The target is a DinB family protein from Actinomycetota, possibly a single domain of a longer chain. The site considered here is mostly helical, with a few loop residues, and combines many acidic side chains with small nonpolar patches.

Target sequence: MDRDALLGREDEAWSAFVDAFAGLPDDRREVEGVVPGWSVKDLVWHCGYWADYVGDVLERISAGQPEPPDQDWEALNTMVAEDGKRLPWDEVIVAAERGRDRARAALIAMSDVTDAAASEFTDETFDHYEEHTAEIAAFAAAGKG

Starting antibody Fv: VH: QVQLQESGPGLVKPSETLSLTCTVSGFSDISNTIHWVRQAPGKGLEWLGVIIAEVLTLYNTPFTSRLTISVDTSKNQFSLKLSSVTAADTAVYYCARFRGGKFRHWGQGTLVTVSS VL: EIVLTQSPDFQSVTPKEKVTITCRASQSIDIDLHWYQQKPDQSPKLLIKHASVLLSGIPSRFSGSGSGTDFTLTINSLEAEDAATYYCQQDLNFRVTFGQGTKLEIK

Folding the sequences together gives this model.
């Protein structure tokens, strides 16, 4: 999949993600239960974090640097979520958009979009947004408040 | 660290309900989308279905009238029930964690035999 | 529903040979095609994600290629432990399909 197709898929998926929670009343943004222990705000923070992470990965690939080492990704997710819970919605959404922008800018700046870069971008942007969009849509349909 | 374990009776009588549990550990709270997949002896992998966010179920078309997938989040357990079983439902049943369109983590599988 | 058709269904192979397995999708799935290895009495193991990207710990003799509808798994210089059944897999909005499988046996 070429750069333009990847960017197009990411834009479509981000727009759908935003639309999924934009239709919820504002007072439901921090209601936990979209997934166990997590609210819409938590998922927005989480998606932004991983988009920012893949921006770093793509920058490393472009620079000929090694990828970040493997770590306990589940423990990292928990720690990141705890940091985001302390922040207000307005800061979370701005941070998420910055993470998204970094991922897109890193892909745009690559001279050659390798299969590895395309795969990392896919995993941490539009596939990731789509998964959590489905969870938010299910939460909205259930009427959980 | 991530572990999935299927459990349930190994033998089920025809026309009865097959009931299995998948217990999941080592995951964060972010995404526990668990799919059920089965494999009849000597055959290929067959996707059964998934429950998303405790409420949205998707079932493979041949199973829509017989299959129920549910979750008990207090126990971190996913359940599969298949009603009105026949010998054709004899298979190894797997649960597997879905992320980014693919399955990195699988249970070891549990054989269920349908026999009188 | 997206159908994945693998070829061949079965192949008897000699060690050190190059082996090619194909997977054809009934409609375009871009690079959203993944390959699994399953040895007897074991759970499937993810080998390749997004058509061509090897997972960590998978030997470099494995490679994948393709996009759209036609995909290939290649084993350069087959080893005895590569005797297994290989599956391709995709999803469309969480609905998953697998290819029917390709069984490789050592002569």
């Amino acid at each position: 999949m070429d750069r333009d197709a990847l960017l197009g898929r990411e834009d479509e998926a981000w727009s759908a993600f935003v639309d999924a929670f934009a239709g919820l009343p504002d007072d439901r943004r921090e209601v936990e239960g979209v997934v166990p222990g997590w609210s819409v705000k938590d998922l927005v923070w989480h998606c932004g974090y991983w988009a920012d992470y893949v921006g770093d990965v793509l920058e490393r690939i472009s620079a000929g640097q090694p990828e970040p080492p493997d770590q306990d990704w589940e423990a990292l997710n928990t720690m990141v979520a705890e940091d985001g819970k302390r922040l207000p919605w307005d800061e979370v959404i701005v941070a998420a958009e910055r993470g998204r922008d970094r991922a897109r800018a890193a892909l745009i700046a690559m001279s050659d979009v390798t299969d590895a870069a395309a795969s990392e971008f896919t995993d941490e942007t539009f596939d990731h947004y789509e998964e959590h969009t489905a969870e938010i849509a299910a939460f909205a349909a259930a009427g959980k408040g | 660290q991530v572990q999935l374990q299927e459990s349930g009776p190994g033998l089920v009588k025809p026309s009865e309900t097959l009931s299995l549990t998948c217990t999941v550990s080592g995951f964060s709270d972010i995404s526990n989308t668990i799919h059920w997949v089965r494999q009849a002896p000597g055959k290929g992998l067959e996707w059964l279905g998934v429950i998303i966010a405790e409420v949205l179920t998707l079932y493979n078309t041949p199973f829509t009238s017989r299959l129920t997938i549910s979750v008990d989040t207090s126990k971190n357990q996913f359940s599969l029930k298949l009603s009105s079983v026949t010998a054709a439902d004899t298979a190894v049943y797997y649960c597997a964690r879905f992320r980014g369109g693919k399955f990195r983590h699988w249970g070891q599988g549990t054989l269920v035999t349908v026999s009188s | 529903e997206i159908v994945l058709t693998q070829s061949p269904d079965f192949q008897s192979v000699t060690p050190k040979e190059k082996v090619t397995i194909t997977c054809r999708a009934s409609q375009s799935i871009d690079i959203d095609l993944h390959w699994y290895q399953q040895k007897p009495d074991q759970s499937p193991k993810l080998l390749i994600k997004h058509a061509s990207v090897l997972l960590s710990g998978i030997p470099s003799r494995f490679s994948g290629s393709g996009s759209g509808t036609d995909f290939t798994l290649t084993i350069n210089s087959l080893e005895a432990e590569d005797a297994a059944t290989y599956y391709c897999q995709q999803d469309l909005n969480f609905r998953v399909t697998f290819g029917q499988g390709t069984k490789l046996e050592i002569k």

Numbering runs sequentially along each chain. Nothing here is measured: structures and binding outcomes alike come from computation. Each trial makes one or more replacements in the parent sequence, meaning the best design so far.

The first trial combines heavy-chain I30T+L56W+G100V with light-chain S52T. Beforehand, I30 rests against target W38, H46 and N77, L56 grazes target A138, and the G100 backbone and S52 hydrogen-bond to target E131 and D115, respectively. With these replacements, predicted binding comes out far weaker than for the parent sequence. No reliable pose emerges, so the contacts cannot identify a cause.

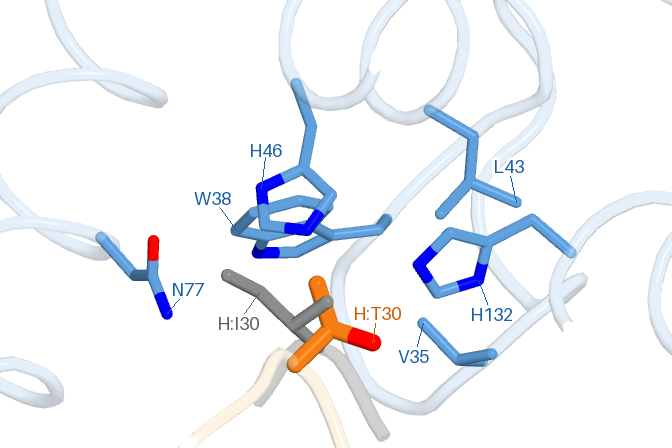
Heavy-chain I30T is shown with the old side chain gray, the new one orange, and target residues including W38, H46 and N77 blue. Only one of the repeated predictions is pictured each time, with dashes for its possible hydrogen bonds; only those that persist from model to model count as bonds in the text.

The second trial joins heavy-chain I30L+S31T+R97Q to light-chain S52T. I30 and S52 have the contacts just described, S31 lies lightly against target H132 and E135, and R97 forms a salt bridge with target E74. For this variant, we would expect binding to be much weaker than the parent's. The complex cannot be placed with confidence; removing the charge facing target E74 is one possible contributor.

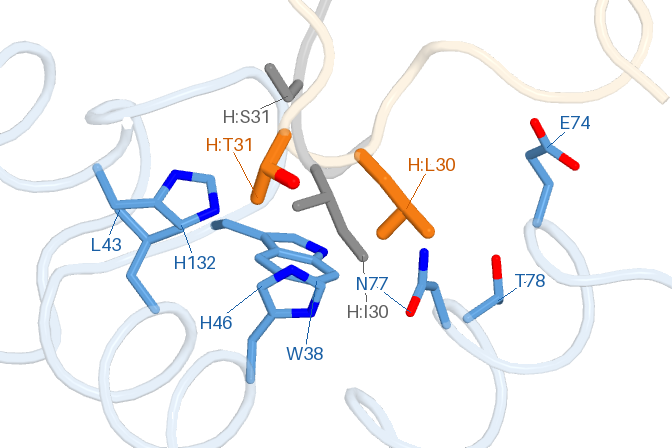
Heavy-chain I30L+S31T is shown near target W38, H46, E74 and H132.

The third trial makes heavy-chain A53G, in CDR-H2, where the alanine sits against target E135. The model suggests that this enhances recognition, and the variant becomes the parent sequence. The glycine only brushes target A138, but heavy-chain E54 and R99 gain salt bridges to target K144 and E131, respectively. Losing the methyl group may let the loop settle differently against the helix.

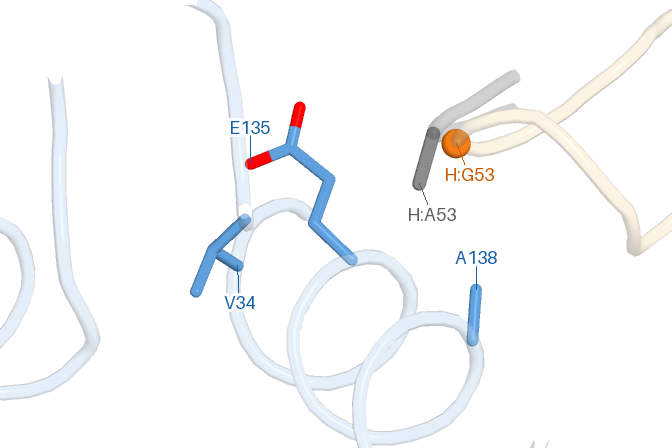
Heavy-chain A53G is shown with target V34, E135 and A138.

The fourth trial combines heavy-chain F27M+E54D+F98N with light-chain D32T. F27 and F98 graze target E74 and E131, respectively, E54 pairs with target K144, and D32 pairs with target R9 while lying near the like-charged target D127. Relative to the parent sequence, predicted binding deteriorates sharply. Of the new residues, only N98 keeps even a marginal contact, and the bridge from heavy-chain R99 to target E131 also disappears. The combined loss of charge pairs plausibly contributes.

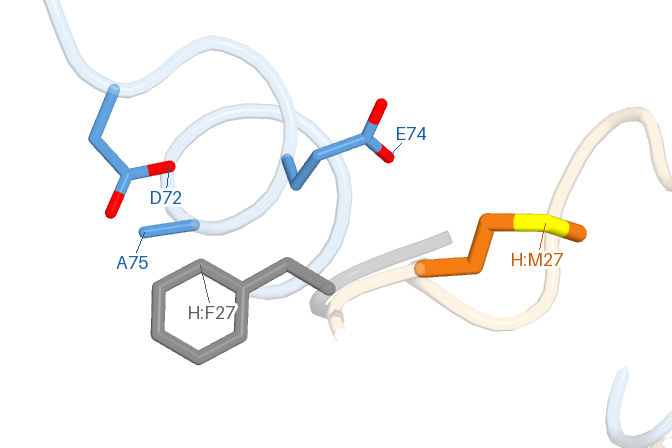
Heavy-chain F27M is shown with target D72, E74 and A75.

The fifth trial makes heavy-chain E54I and light-chain D30L. E54 forms a salt bridge with target K144, while D30 forms one with target R9 and touches target M1. The modelled variant engages the target less strongly than the parent does. I54 has no stable partner, L30 merely skims target E12, and the pose shifts. New contacts appear, but apparently do not offset losses that include the bridge from heavy-chain K102 to target D123.

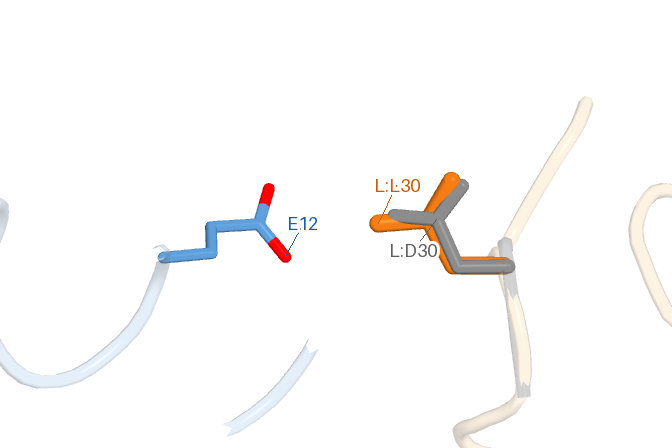
Light-chain D30L is shown beside target E12, with the old binder laid onto the new pose.

The sixth trial makes heavy-chain K102R, at the CDR-H3 lysine paired with target D123. With K102R, computed binding comes out stronger than for the parent sequence, and the replacement is kept. Arginine preserves the salt bridge, although heavy-chain E54 loses its own with target K144. The broad guanidinium group may meet the carboxylate with better geometry than lysine's amine.

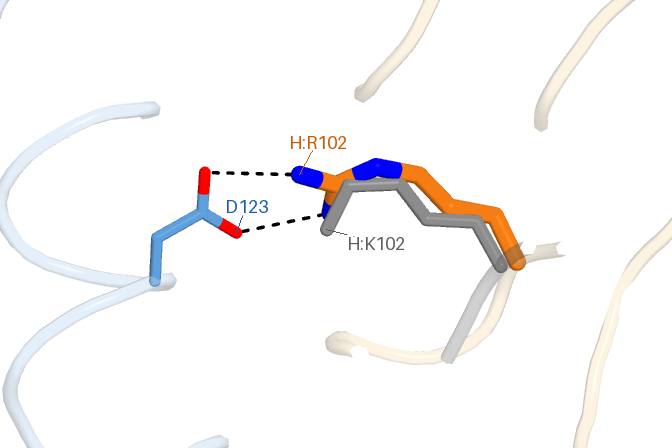
Heavy-chain K102R is shown with target D123.

The seventh trial makes light-chain L92Y, at a CDR-L3 leucine with no persistent target contact. We would expect this variant to bind far more weakly than the parent. The tyrosine leans on target R9, but light-chain F94 leaves target E131 and A134, and light-chain D91 approaches the like-charged target D127. Accommodating the ring seems to disturb its neighbours in the loop.

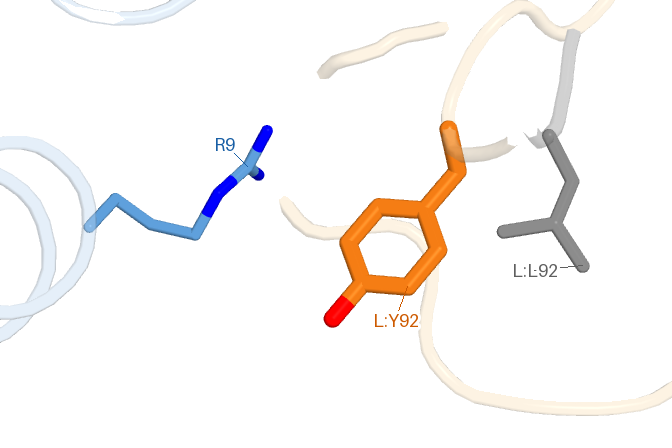
Light-chain L92Y is shown with target R9.

The eighth trial joins heavy-chain I30V to light-chain I29V+I31P+L92Y. I30 contacts target W38 and H46, I31 touches target M1, and I29 and L92 lack stable partners. The model suggests that the combination enhances recognition, and all four replacements are carried forward. V30 keeps both contacts, while P31 reaches target T122 and F126 as well as M1. Light-chain D30 and D32 lose their bridges to target R9, though D30 gains a backbone hydrogen bond to it. Proline's wider packing may help, but no replacement is isolated. V29 and Y92 make no lasting contact, suggesting that the tyrosine's earlier cost depends on its surroundings.

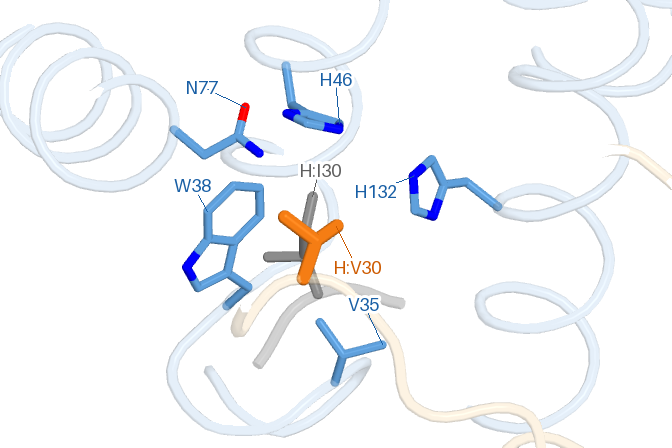
Heavy-chain I30V is shown near target V35, W38 and H46.

The ninth trial combines heavy-chain L56M with light-chain H50N+V53Y+F94V. L56 skims target A134 and A138; H50 hydrogen-bonds to target S119 and touches T122; V53 lies against target D115 and S119; and F94 covers target E131 and A134. Relative to the parent sequence, predicted binding deteriorates greatly. No dependable pose is found, perhaps because three packing side chains change size at once.

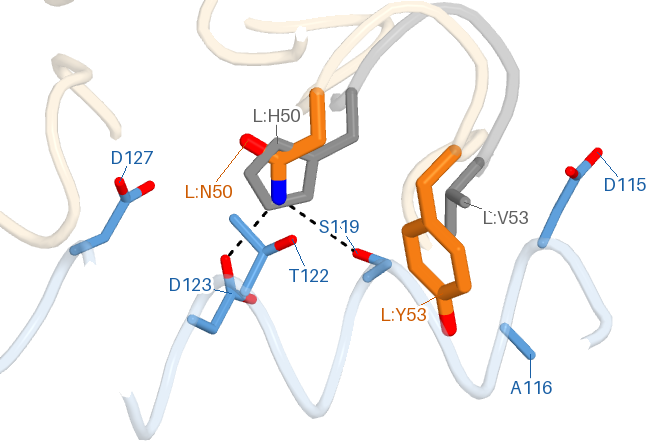
Light-chain H50N+V53Y is shown near target D115, S119 and T122.

The tenth trial makes heavy-chain G101R and light-chain D91S, at two positions without steady target contacts. The modelled variant engages the target more strongly than the parent does and succeeds it. R101 lies against target D127 and forms salt bridges with both it and target E130, whereas S91 has no stable partner. Heavy-chain T73 and R97 regain contacts with target P36 and E74, respectively. Adding a positive charge and removing a negative one both plausibly suit this acidic surface, though their contributions cannot be separated.

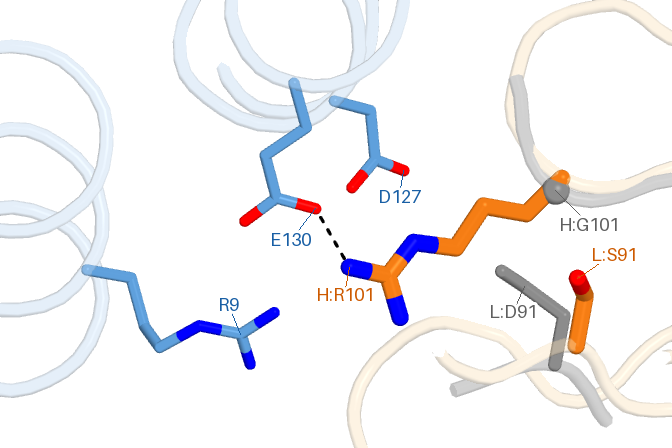
Heavy-chain G101R and light-chain D91S are shown with target R9, D127 and E130.

The eleventh trial makes heavy-chain S28Y and light-chain F94Y. S28 holds target E74 through backbone and side-chain hydrogen bonds, and F94 rests on target E131 and A134. With this pair, predicted binding comes out weaker than for the parent sequence. Y94 keeps the packing and adds a hydrogen bond to the backbone of target E131, but Y28 loses hold of target E74. That loss is the likelier cause, since a bulky ring cannot easily reproduce serine's short-range bonding.

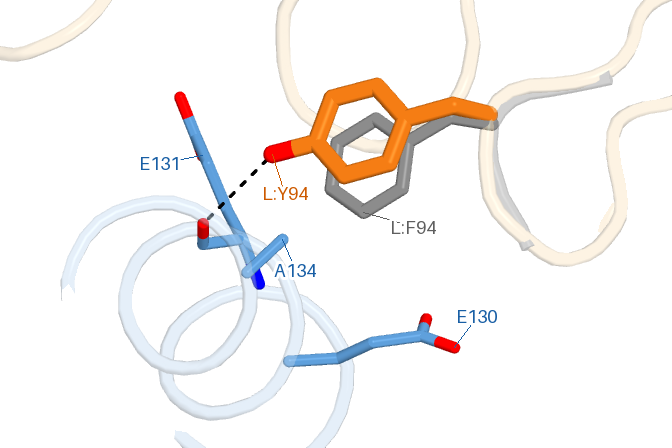
Light-chain F94Y is shown with target E130, E131 and A134.

The twelfth trial joins heavy-chain F27Y+S28L+L56W to light-chain P31Q. F27 brushes target E74, S28 bonds to it, L56 grazes target A138, and P31 sits among target M1, T122 and F126. We would expect binding to be far weaker than the parent's. The pose is too uncertain to interpret, although leucine necessarily lacks the hydroxyl that serine offers.

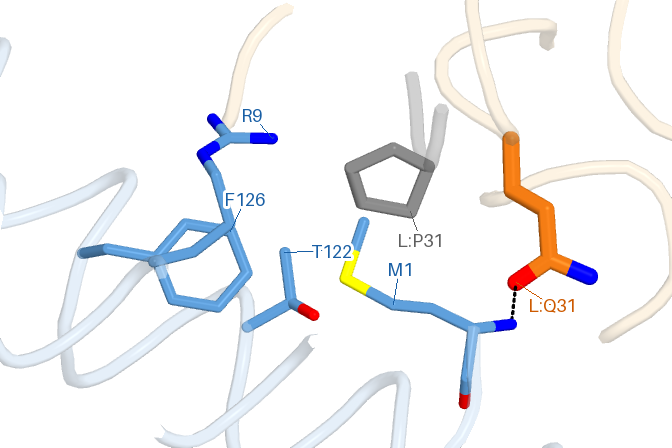
Light-chain P31Q is shown with target M1, R9, T122 and F126.

The thirteenth trial combines heavy-chain G26T+R101K with light-chain K49S+V53D. G26 skims target E74, R101 bridges target D127 and E130, the framework residue K49 pairs with target D123, and V53 touches target D115 and S119. The model suggests that this set severely hinders recognition. No trustworthy pose results, but removing a lysine and adding an aspartate near target carboxylates is probably unfavorable.

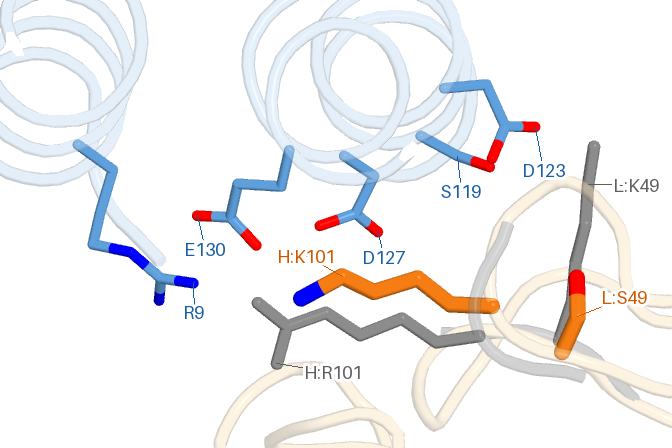
Heavy-chain R101K and light-chain K49S are shown near target D123, D127 and E130, with the variant laid onto the earlier design's pose.

The fourteenth trial makes light-chain H50P, at the CDR-L2 histidine that hydrogen-bonds to target S119 and packs against it and target T122. Relative to the parent sequence, computed binding deteriorates steeply. Proline makes no lasting contact, the pose shifts, and heavy-chain R97 and R101 lose their bridges to target E74 and D127, respectively. Proline lacks histidine's hydrogen-bonding ring and constrains the backbone, either of which could unseat the wider interface.

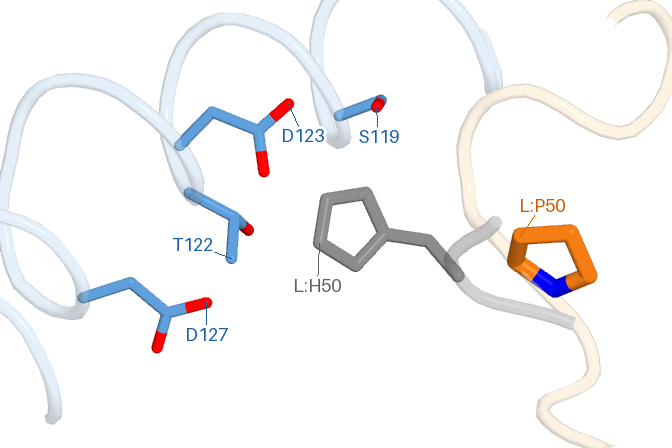
Light-chain H50P is shown with target S119, T122, D123 and D127.

The fifteenth trial makes heavy-chain V30I+G53A+R101G+F103G. V30 touches target W38, G53 grazes target V34 and A138, R101 pairs with target D127 and E130, and F103 has no stable target partner. The modelled variant engages the target far less strongly than the parent does. I30 packs more widely and A53 returns to target E135, but G101 and G103 make no steady contact, and heavy-chain I52 and R97 lose their packing and salt bridge, respectively. Losing the arginine bridges probably matters, and removing the phenylalanine may also deprive CDR-H3 of internal support.

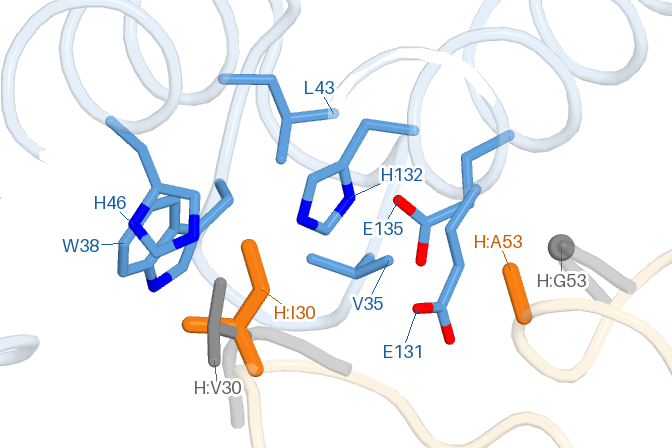
Heavy-chain V30I+G53A is shown near target W38, H46, H132 and E135.

The best design overall is that of the tenth trial, predicted to bind far better than the start and with a confidently modelled interface. It carries heavy-chain I30V+A53G+G101R+K102R and light-chain I29V+I31P+D91S+L92Y.

Final sequence: VH: QVQLQESGPGLVKPSETLSLTCTVSGFSDVSNTIHWVRQAPGKGLEWLGVIIGEVLTLYNTPFTSRLTISVDTSKNQFSLKLSSVTAADTAVYYCARFRGRRFRHWGQGTLVTVSS VL: EIVLTQSPDFQSVTPKEKVTITCRASQSVDPDLHWYQQKPDQSPKLLIKHASVLLSGIPSRFSGSGSGTDFTLTINSLEAEDAATYYCQQSYNFRVTFGQGTKLEIK

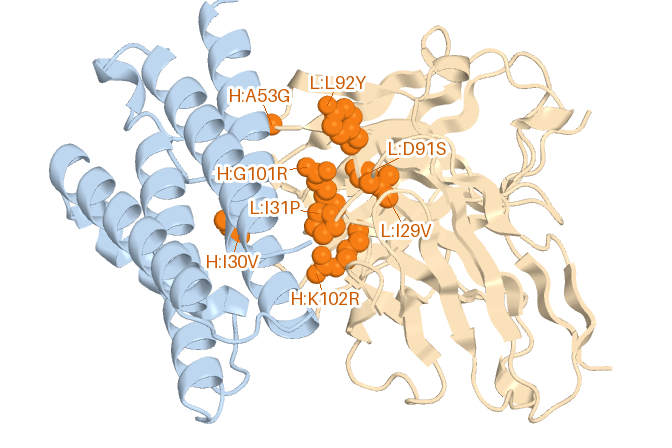
The final complex is shown with the target pale blue, the binder pale orange, and side chains that differ from the start as orange spheres.

Taken together, the predictions favor positive charge facing the target's acidic residues: heavy-chain R101 at target D127 and E130, heavy-chain R102 and light-chain K49 at target D123, and heavy-chain R97 at target E74. They also favor well-placed hydrogen bonds, from the small heavy-chain S28 to target E74 and from light-chain H50 to target S119.

Around these polar contacts, the preferred packing is mostly compact, with heavy-chain V30 on target W38, light-chain P31 among target M1, T122 and F126, and light-chain V53 beside target D115 and S119. Heavy-chain I52 and the aromatic light-chain F94 cover the helix around target A134, and glycine is preferred to alanine at heavy-chain position 53. The predictions disfavor proline at light-chain position 50 and, less certainly because the replacements come in groups, bulk at heavy-chain position 28 and lost positive or added negative charge opposite the acidic helices.